Changing a minibinder against Cmr5

A lone tyrosine supplies the only aromatic ring in the patch of protein we are looking at. Around it lie small side chains, several acidic ones and an arginine. Our target is the CRISPR type III-B/RAMP module-associated protein Cmr5, from the Nitrospinae/Tectomicrobia group.

Here is its sequence: MKAEPVLAKLNELRKDAEGEGGVEEEALYHAFCFVSYEAGPFGEFVEKGKAPAGKKGVPPGARARAYLDALEGLREEVAGDEGGMEFIALDRAAGFIARTLGDFQAYLNEAGEGR

And here is our starting binder, a helical protein of 89 residues: GLKDVKEAMKPFIPLAVAEREKSLGKGLSAEEFAEKAQKIIEVEKAKFLEKLKANPNITEAEVKKLVKIFEGRAQRQAKFELLNFIEAQ

Predicted complex (target, then binder):
């Protein structure tokens, strides 16, 4: 599967969630920014199934886990359509973040968006 | 209404208490934790009721699906806000 449609769908979900003010909106925002910042490794994960190489990140904190939990919850809301791009985008973003959770936490710390 | 939401969220109160204990157990008493969680749930209930008003011809199956979605979102939101409050101490 090509990564471009996955990224585009994730961005569409982020835009659709703007203004909701909940953890789901924040999770979509940060997930999209993180996977875009990591577009090379994310692309290899989506297109080739290559597990991302972990960096020496910070220990994952509660905020990184909360956003991952929100992405997984959003995926479950659409689990009845596992062939749909909405499910695929959430599943691939959650899967990538779960395997790079320390790097995601480091991103959140650097971005200052973890408010 | 509110009674239905409170029944659906009953398992959440023990989870919120356990999360407080995992997050150091300081800054909030068990009563304060439960009180904040209840306020967050009331906000999510208002969102849920607004969705119901927007769909006056909604089916029973659709209502059940929305209740499940509400329960998950309310639990995650309460956990997230309480976490943010504890970390801000």
């Amino acid at each position: 599967m090509k990564a471009e449609p996955v990224l585009a769908k994730l961005n569409e979900l982020r835009k659709d969630a703007e203004g909701e003010g909940g953890v789901e909106e924040e999770a979509l925002y940060h997930a999209f920014c993180f996977v875009s910042y990591e577009a090379g490794p994310f692309g290899e994960f989506v297109e080739k199934g290559k597990a991302p190489a972990g960096k020496k990140g910070v220990p994952p904190g509660a905020r990184a886990r909360a956003y991952l939990d929100a992405l997984e919850g959003l995926r479950e809301e659409v689990a009845g359509d596992e062939g749909g791009m909405e499910f695929i985008a959430l599943d691939r973003a959650a899967g990538f973040i779960a395997r790079t959770l320390g790097d995601f936490q480091a991103y959140l710390n650097e971005a200052g968006e973890g408010r | 209404g509110l009674k239905d939401v409170k029944e659906a969220m009953k398992p959440f109160i023990p989870l919120a208490v356990a999360e407080r204990e995992k997050s150091l157990g300081k800054g909030l008493s068990a009563e304060e934790f439960a009180e904040k969680a209840q306020k967050i749930i009331e906000v999510e209930k208002a969102k849920f009721l607004e969705k119901l008003k927007a769909n006056p011809n909604i089916t029973e199956a659709e209502v059940k699906k929305l209740v499940k979605i509400f329960e998950g979102r309310a639990q995650r939101q309460a956990k997230f806000e309480l976490l943010n409050f504890i970390e801000a101490q």

Every structure and effect I describe is computed, and none is measured. A script makes each mutant from the best design so far, which I call the parent. Changes are always in the binder, and the partners I name are always in the target.

We begin on the binder's third helix, with R to G at position 73 and N to G at 84. R73 pairs with target E77 and touches E24, while N84 hydrogen-bonds to R63. This mutant is predicted to bind far more weakly. It has no reliable placement, perhaps because glycines both remove contacts and loosen the helix.

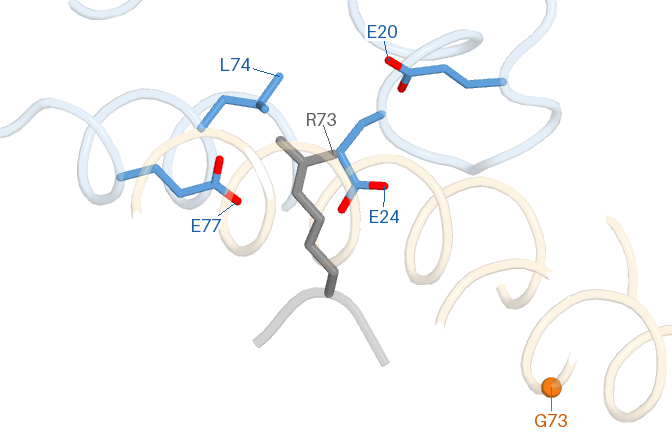
R to G at 73 near target E24 and E77, with the old side chain gray, the new orange and target residues blue. Each close-up shows one of several predicted models, with close polar atoms joined by dashes; a bond that most other predictions lack is treated as absent in the text.

Next come K to T at position 47, R to K at 73, R to Q at 76 and E to Y at 87. K47 has no steady partner, both arginines pair with target E77, and E87 pairs with R63. The set is predicted to be strongly deleterious. Docking becomes uncertain, plausibly through lost salt bridges.

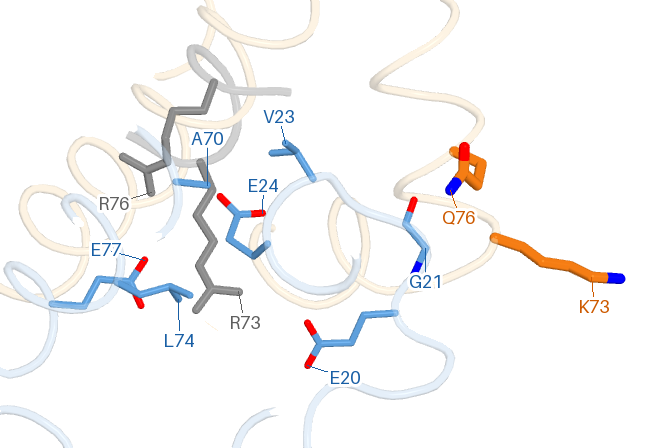
R to Q at 76 and R to K at 73, near target E24 and E77.

Now take R to K at position 73, R to H at 76 and F to R at 80. Beyond the arginines' acidic partners, this involves target V23, E26 and Y67, where F80 rests. By the model, the mutant is much less likely to bind. No clear arrangement emerges; the ring's niche may suit a charge poorly.

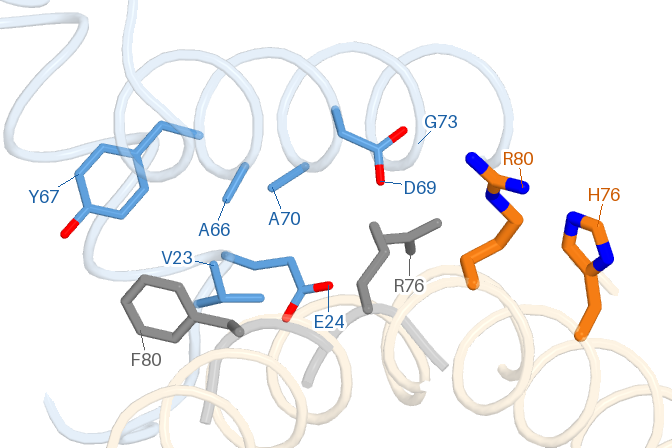
R to H at 76 and F to R at 80, near target V23, E24 and Y67.

At those same contacts, we try R to S at position 73, R to I at 76 and F to A at 80. The result is far inferior by the score. Its placement is unresolved, and smaller side chains presumably sacrifice both charge pairing and packing.

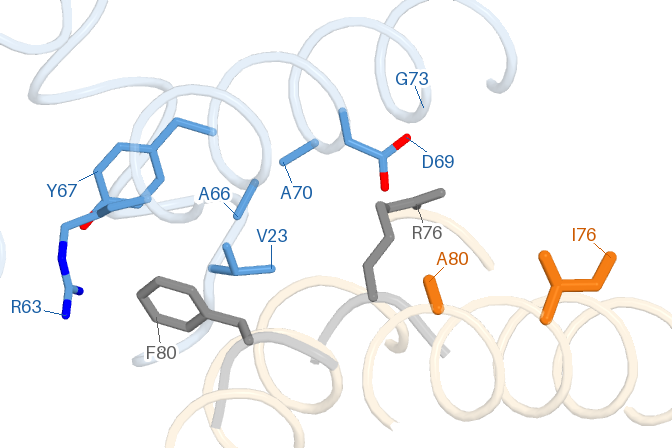
R to I at 76 and F to A at 80, near target Y67 and A70.

Consider R to F at position 73, R to Q at 76, L to A at 83 and E to A at 87. The arginines reach target E77, L83 touches A62, and E87 reaches R63. These changes are predicted to diminish binding sharply. The model cannot settle the complex, possibly because all the original salt bridges are removed.

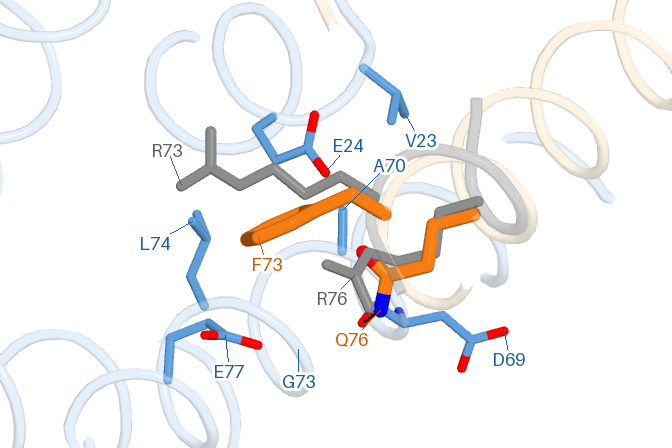
R to Q at 76 and R to F at 73, near target E24 and E77.

Another mutant carries K to E at position 47, away from the contacts, R to E at 73, L to E at 83 and E to R at 87. The latter three face target E77, A62 and R63. Predicted binding is much weaker, with no dependable geometry. Like charges now probably face each other at both ends.

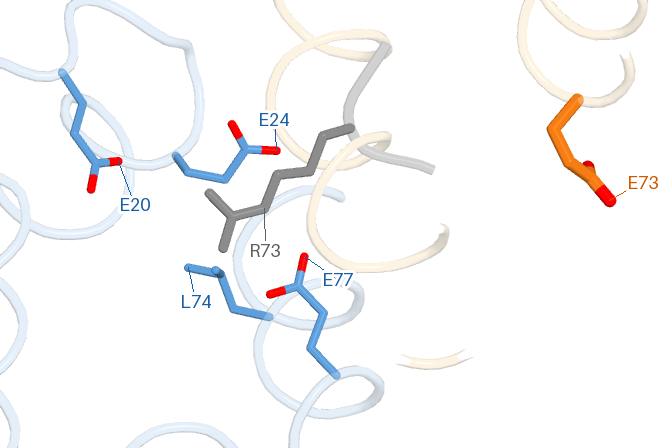
R to E at 73, near target E20, E24 and E77.

What about R to L at position 76, F to L at 80, L to W at 83 and N to Q at 84? Their partners include target E24, Y67, A62 and R63, respectively. The mutant is inferior by the score. Its contacts are uncertain, but added hydrophobic bulk seemingly cannot replace what is lost.

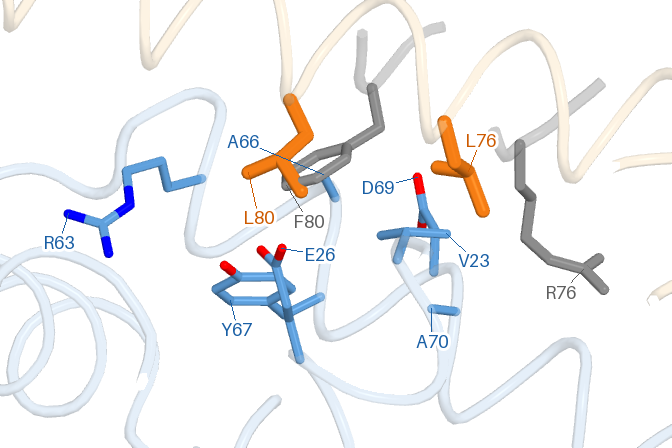
R to L at 76 and F to L at 80, near target V23, Y67 and A70.

We turn to R to K at position 76, F to D at 80 and L to V at 83, which lie against target A70, Y67 and A62, among others. The combination is predicted to be highly deleterious. No convincing complex forms, and I suspect aspartate is unwelcome beside target V23 and E26.

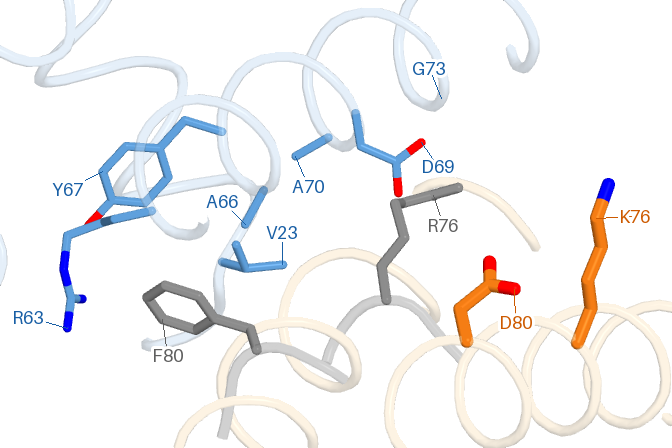
R to K at 76 and F to D at 80, near target V23, Y67 and D69.

Then we have R to Y at position 73, R to Q at 76 and F to L at 80, again opposite target E24, E77 and Y67. Binding is far less likely, by the model. Placement is doubtful, perhaps because neutral groups substitute poorly for arginine beside acids.

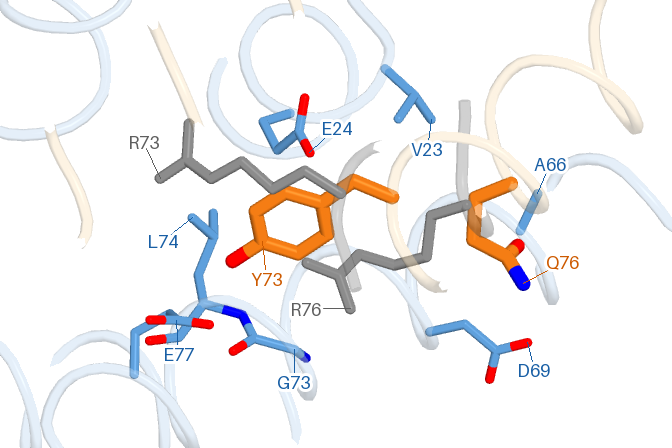
R to Q at 76 and R to Y at 73, near target E24 and E77.

Still on the starting design, we make A to V at position 16, V to I at 17 and F to W at 80. Only F80 has steady partners, target V23, E26 and Y67. This is predicted to boost binding, and it becomes the parent. W80 keeps those partners, adds G22 and hydrogen-bonds to Y67. Binder L83 gains target R63, while R76 loses its bridge to E24. The larger ring may help, though the first-helix changes could contribute.

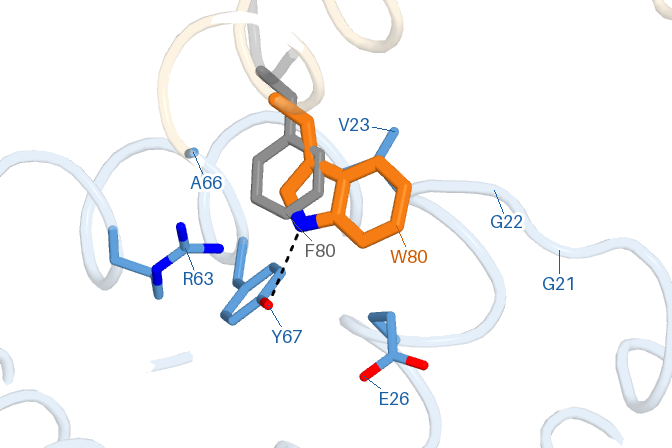
F to W at 80, near target G22, V23, E26 and Y67.

From here we try R to L at position 73 and E to G at 87, the partners of target E77 and R63. The pair is predicted to diminish binding greatly. The binder has no clear seat, suggesting that one or both salt bridges matter.

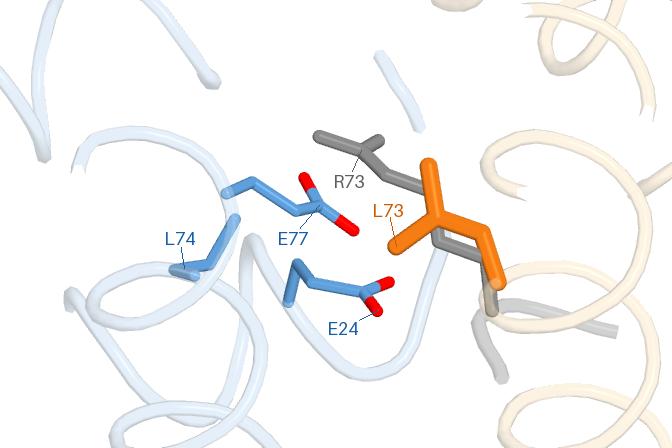
R to L at 73, near target E24, L74 and E77.

Now come I to V at position 13, on the first helix, and Q to N at 77. I13 has no steady contact, and Q77 hydrogen-bonds to the backbone of target V23. This mutant is predicted to bind much more tightly, so both changes stay. N77 keeps that bond and adds one to E24, while V13 grazes the target loop from E20 to G22. Binder R76 regains E24 and touches G73, although W80 loses its hydrogen bond. Shorter side chains may let the surfaces fit more closely.

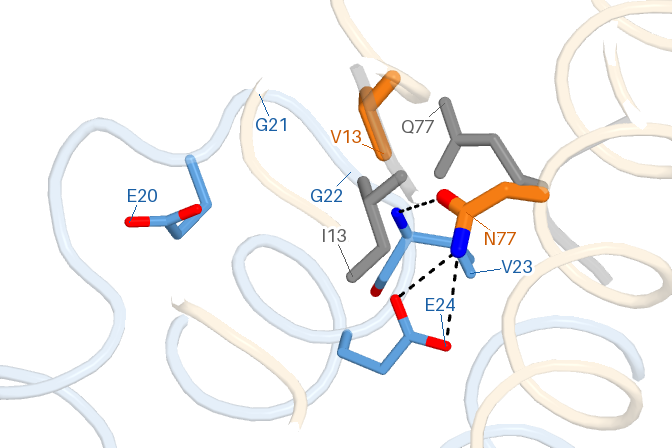
Q to N at 77 and I to V at 13, near target E20 through E24.

Take R to P at position 73, R to M at 76 and W to F at 80. Both arginines bridge to target E77, and W80 covers V23, E26, A66 and Y67. By the score, this is far inferior. Docking is unreliable, plausibly because two charges vanish and proline disturbs the helix.

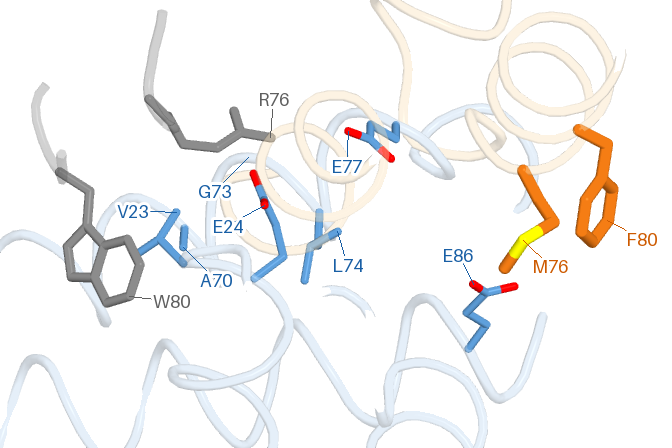
R to M at 76 and W to F at 80, near target V23, E24 and E77.

The next mutant combines K to E at position 22, A to L at 46, N to A at 77 and W to F at 80. The first two lack steady partners; N77 bonds to target V23 and E24, and W80 lies against Y67. The set is predicted to be about neutral, and the parent stays. A77 only brushes V23, F80 keeps the ring's partners, and binder R73 gains a bridge to target E20. Gains may offset losses.

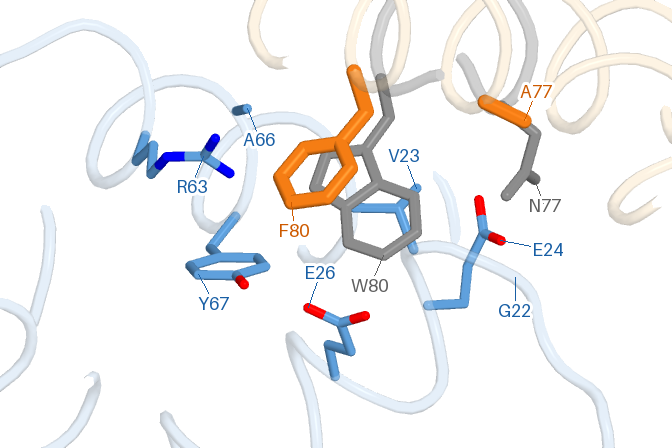
W to F at 80 and N to A at 77, near target V23, E24 and Y67.

On the first helix, we try L to F at position 2, K to Y at 6 and V to R at 13. L2 touches target E77, K6 engages E20 and the backbone of D16, and V13 skims the loop. The model finds binding much less likely. None of the replacements holds a contact, so bulk or the lost salt bridge may be responsible.

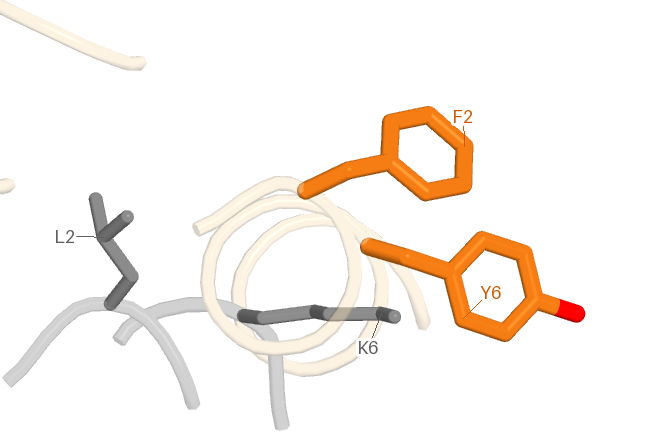
K to Y at 6 and L to F at 2, with no target residue near enough to draw.

Back on the third helix are R to A at position 76, E to A at 81, N to R at 84 and E to L at 87. R76 bridges target E24 and E77, E81 has no steady partner, and the others hold R63. The predicted effect is severely deleterious. Placement is uncertain; besides the lost bridges, R84 might repel target R63.

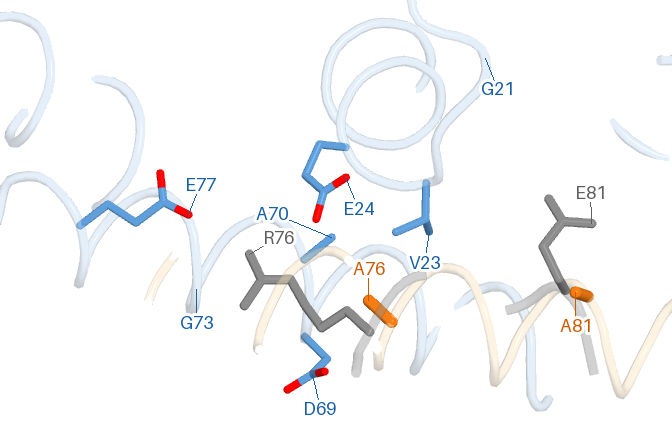
R to A at 76 and E to A at 81, with target E24, A70 and E77.

Consider V to A at position 13, I to E at 69 and N to K at 77. These meet the target's loop, its E77, and its V23 and E24, respectively. The mutant is predicted to bind far more weakly. It finds no trustworthy position, perhaps because glutamate repels target E77 or lysine crowds V23.

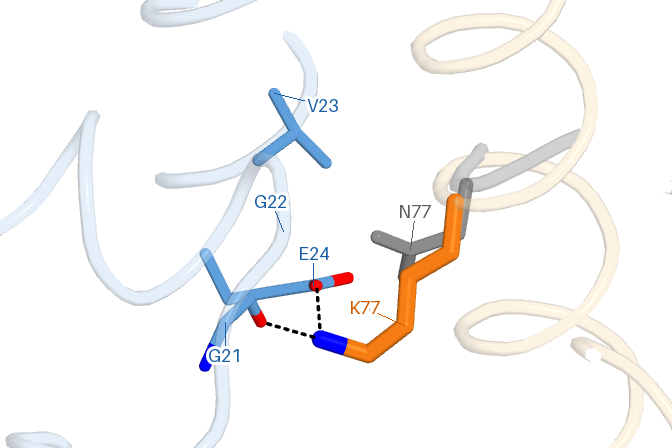
N to K at 77, near target G22, V23 and E24.

We move to K to R at position 6, F to I at 12, A to L at 34 and N to A at 77. Only K6 and N77 have steady partners, including target E20 and E24. The mutant is about level by the score and is not kept. R6 preserves the E20 bridge, while A77 loses contact, suggesting that the asparagine's hydrogen bonds are dispensable here.

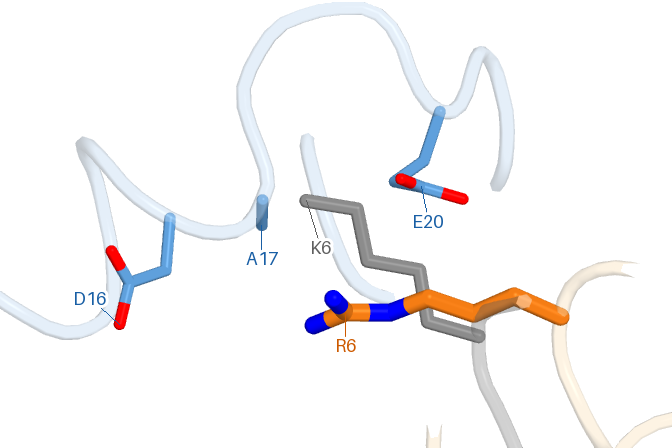
K to R at 6, near target D16, A17 and E20.

Now take L to M at position 2, I to L at 40, A to Q at 74 and W to F at 80. L2 touches target E77, W80 sits against V23 and Y67, and the others lack steady contacts. This is predicted to be beneficial, and all four changes stay. F80 adds target R63 to the ring's partners, M2 only grazes E77, and binder R73 gains a bridge to E20. L40 and Q74 hold no contacts. Since phenylalanine also appears in a neutral mutant, the contacts do not fully explain the gain.

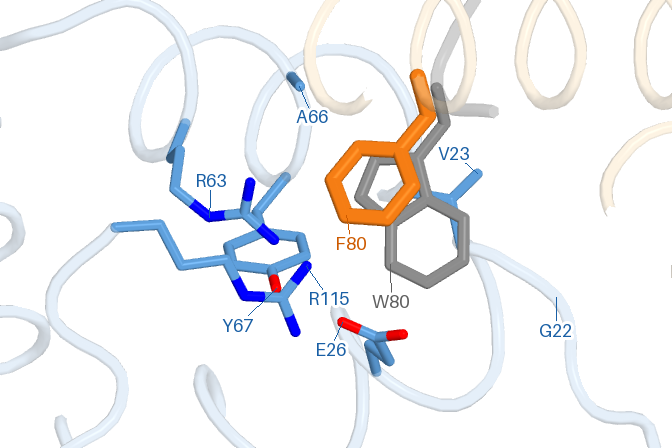
W to F at 80, near target V23, R63, A66 and Y67.

That mutant is our best overall, predicted to bind much more tightly than the start. It carries M2, V13, V16, I17, L40, Q74 and N77, with position 80 back at phenylalanine.

Its sequence is: GMKDVKEAMKPFVPLVIAEREKSLGKGLSAEEFAEKAQKLIEVEKAKFLEKLKANPNITEAEVKKLVKIFEGRQQRNAKFELLNFIEAQ

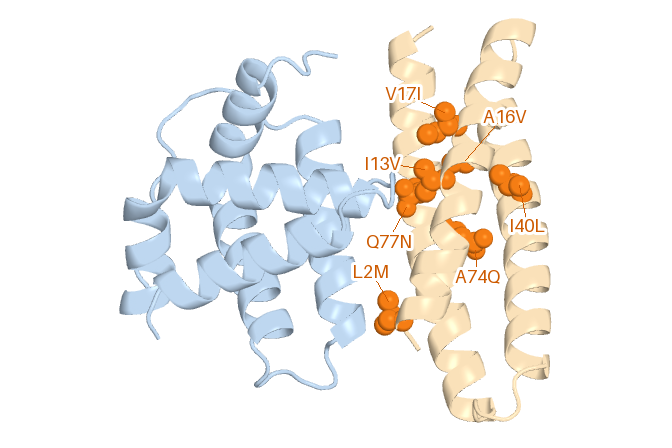
The final complex, with the target pale blue, the binder pale orange and side chains that differ from the start as orange spheres.

So what does this target want? The changes come in groups, so individual roles remain inferences. The predictions favor a third helix with arginines at 73 and 76 facing target E20, E24 and E77, and phenylalanine or tryptophan at 80 against V23 and Y67. They favor hydrophobic side chains at 69 and 83, with binder N84 and E87 meeting target R63. Position 77 appears to suit a compact residue, asparagine or even alanine. On the first helix, they favor a positive charge at 6 and a modest valine at 13 beside the target's loop. They argue against stripping the arginines, placing like charges face to face, putting a charge at 80, crowding the loop, or introducing glycine or proline into the binding helix.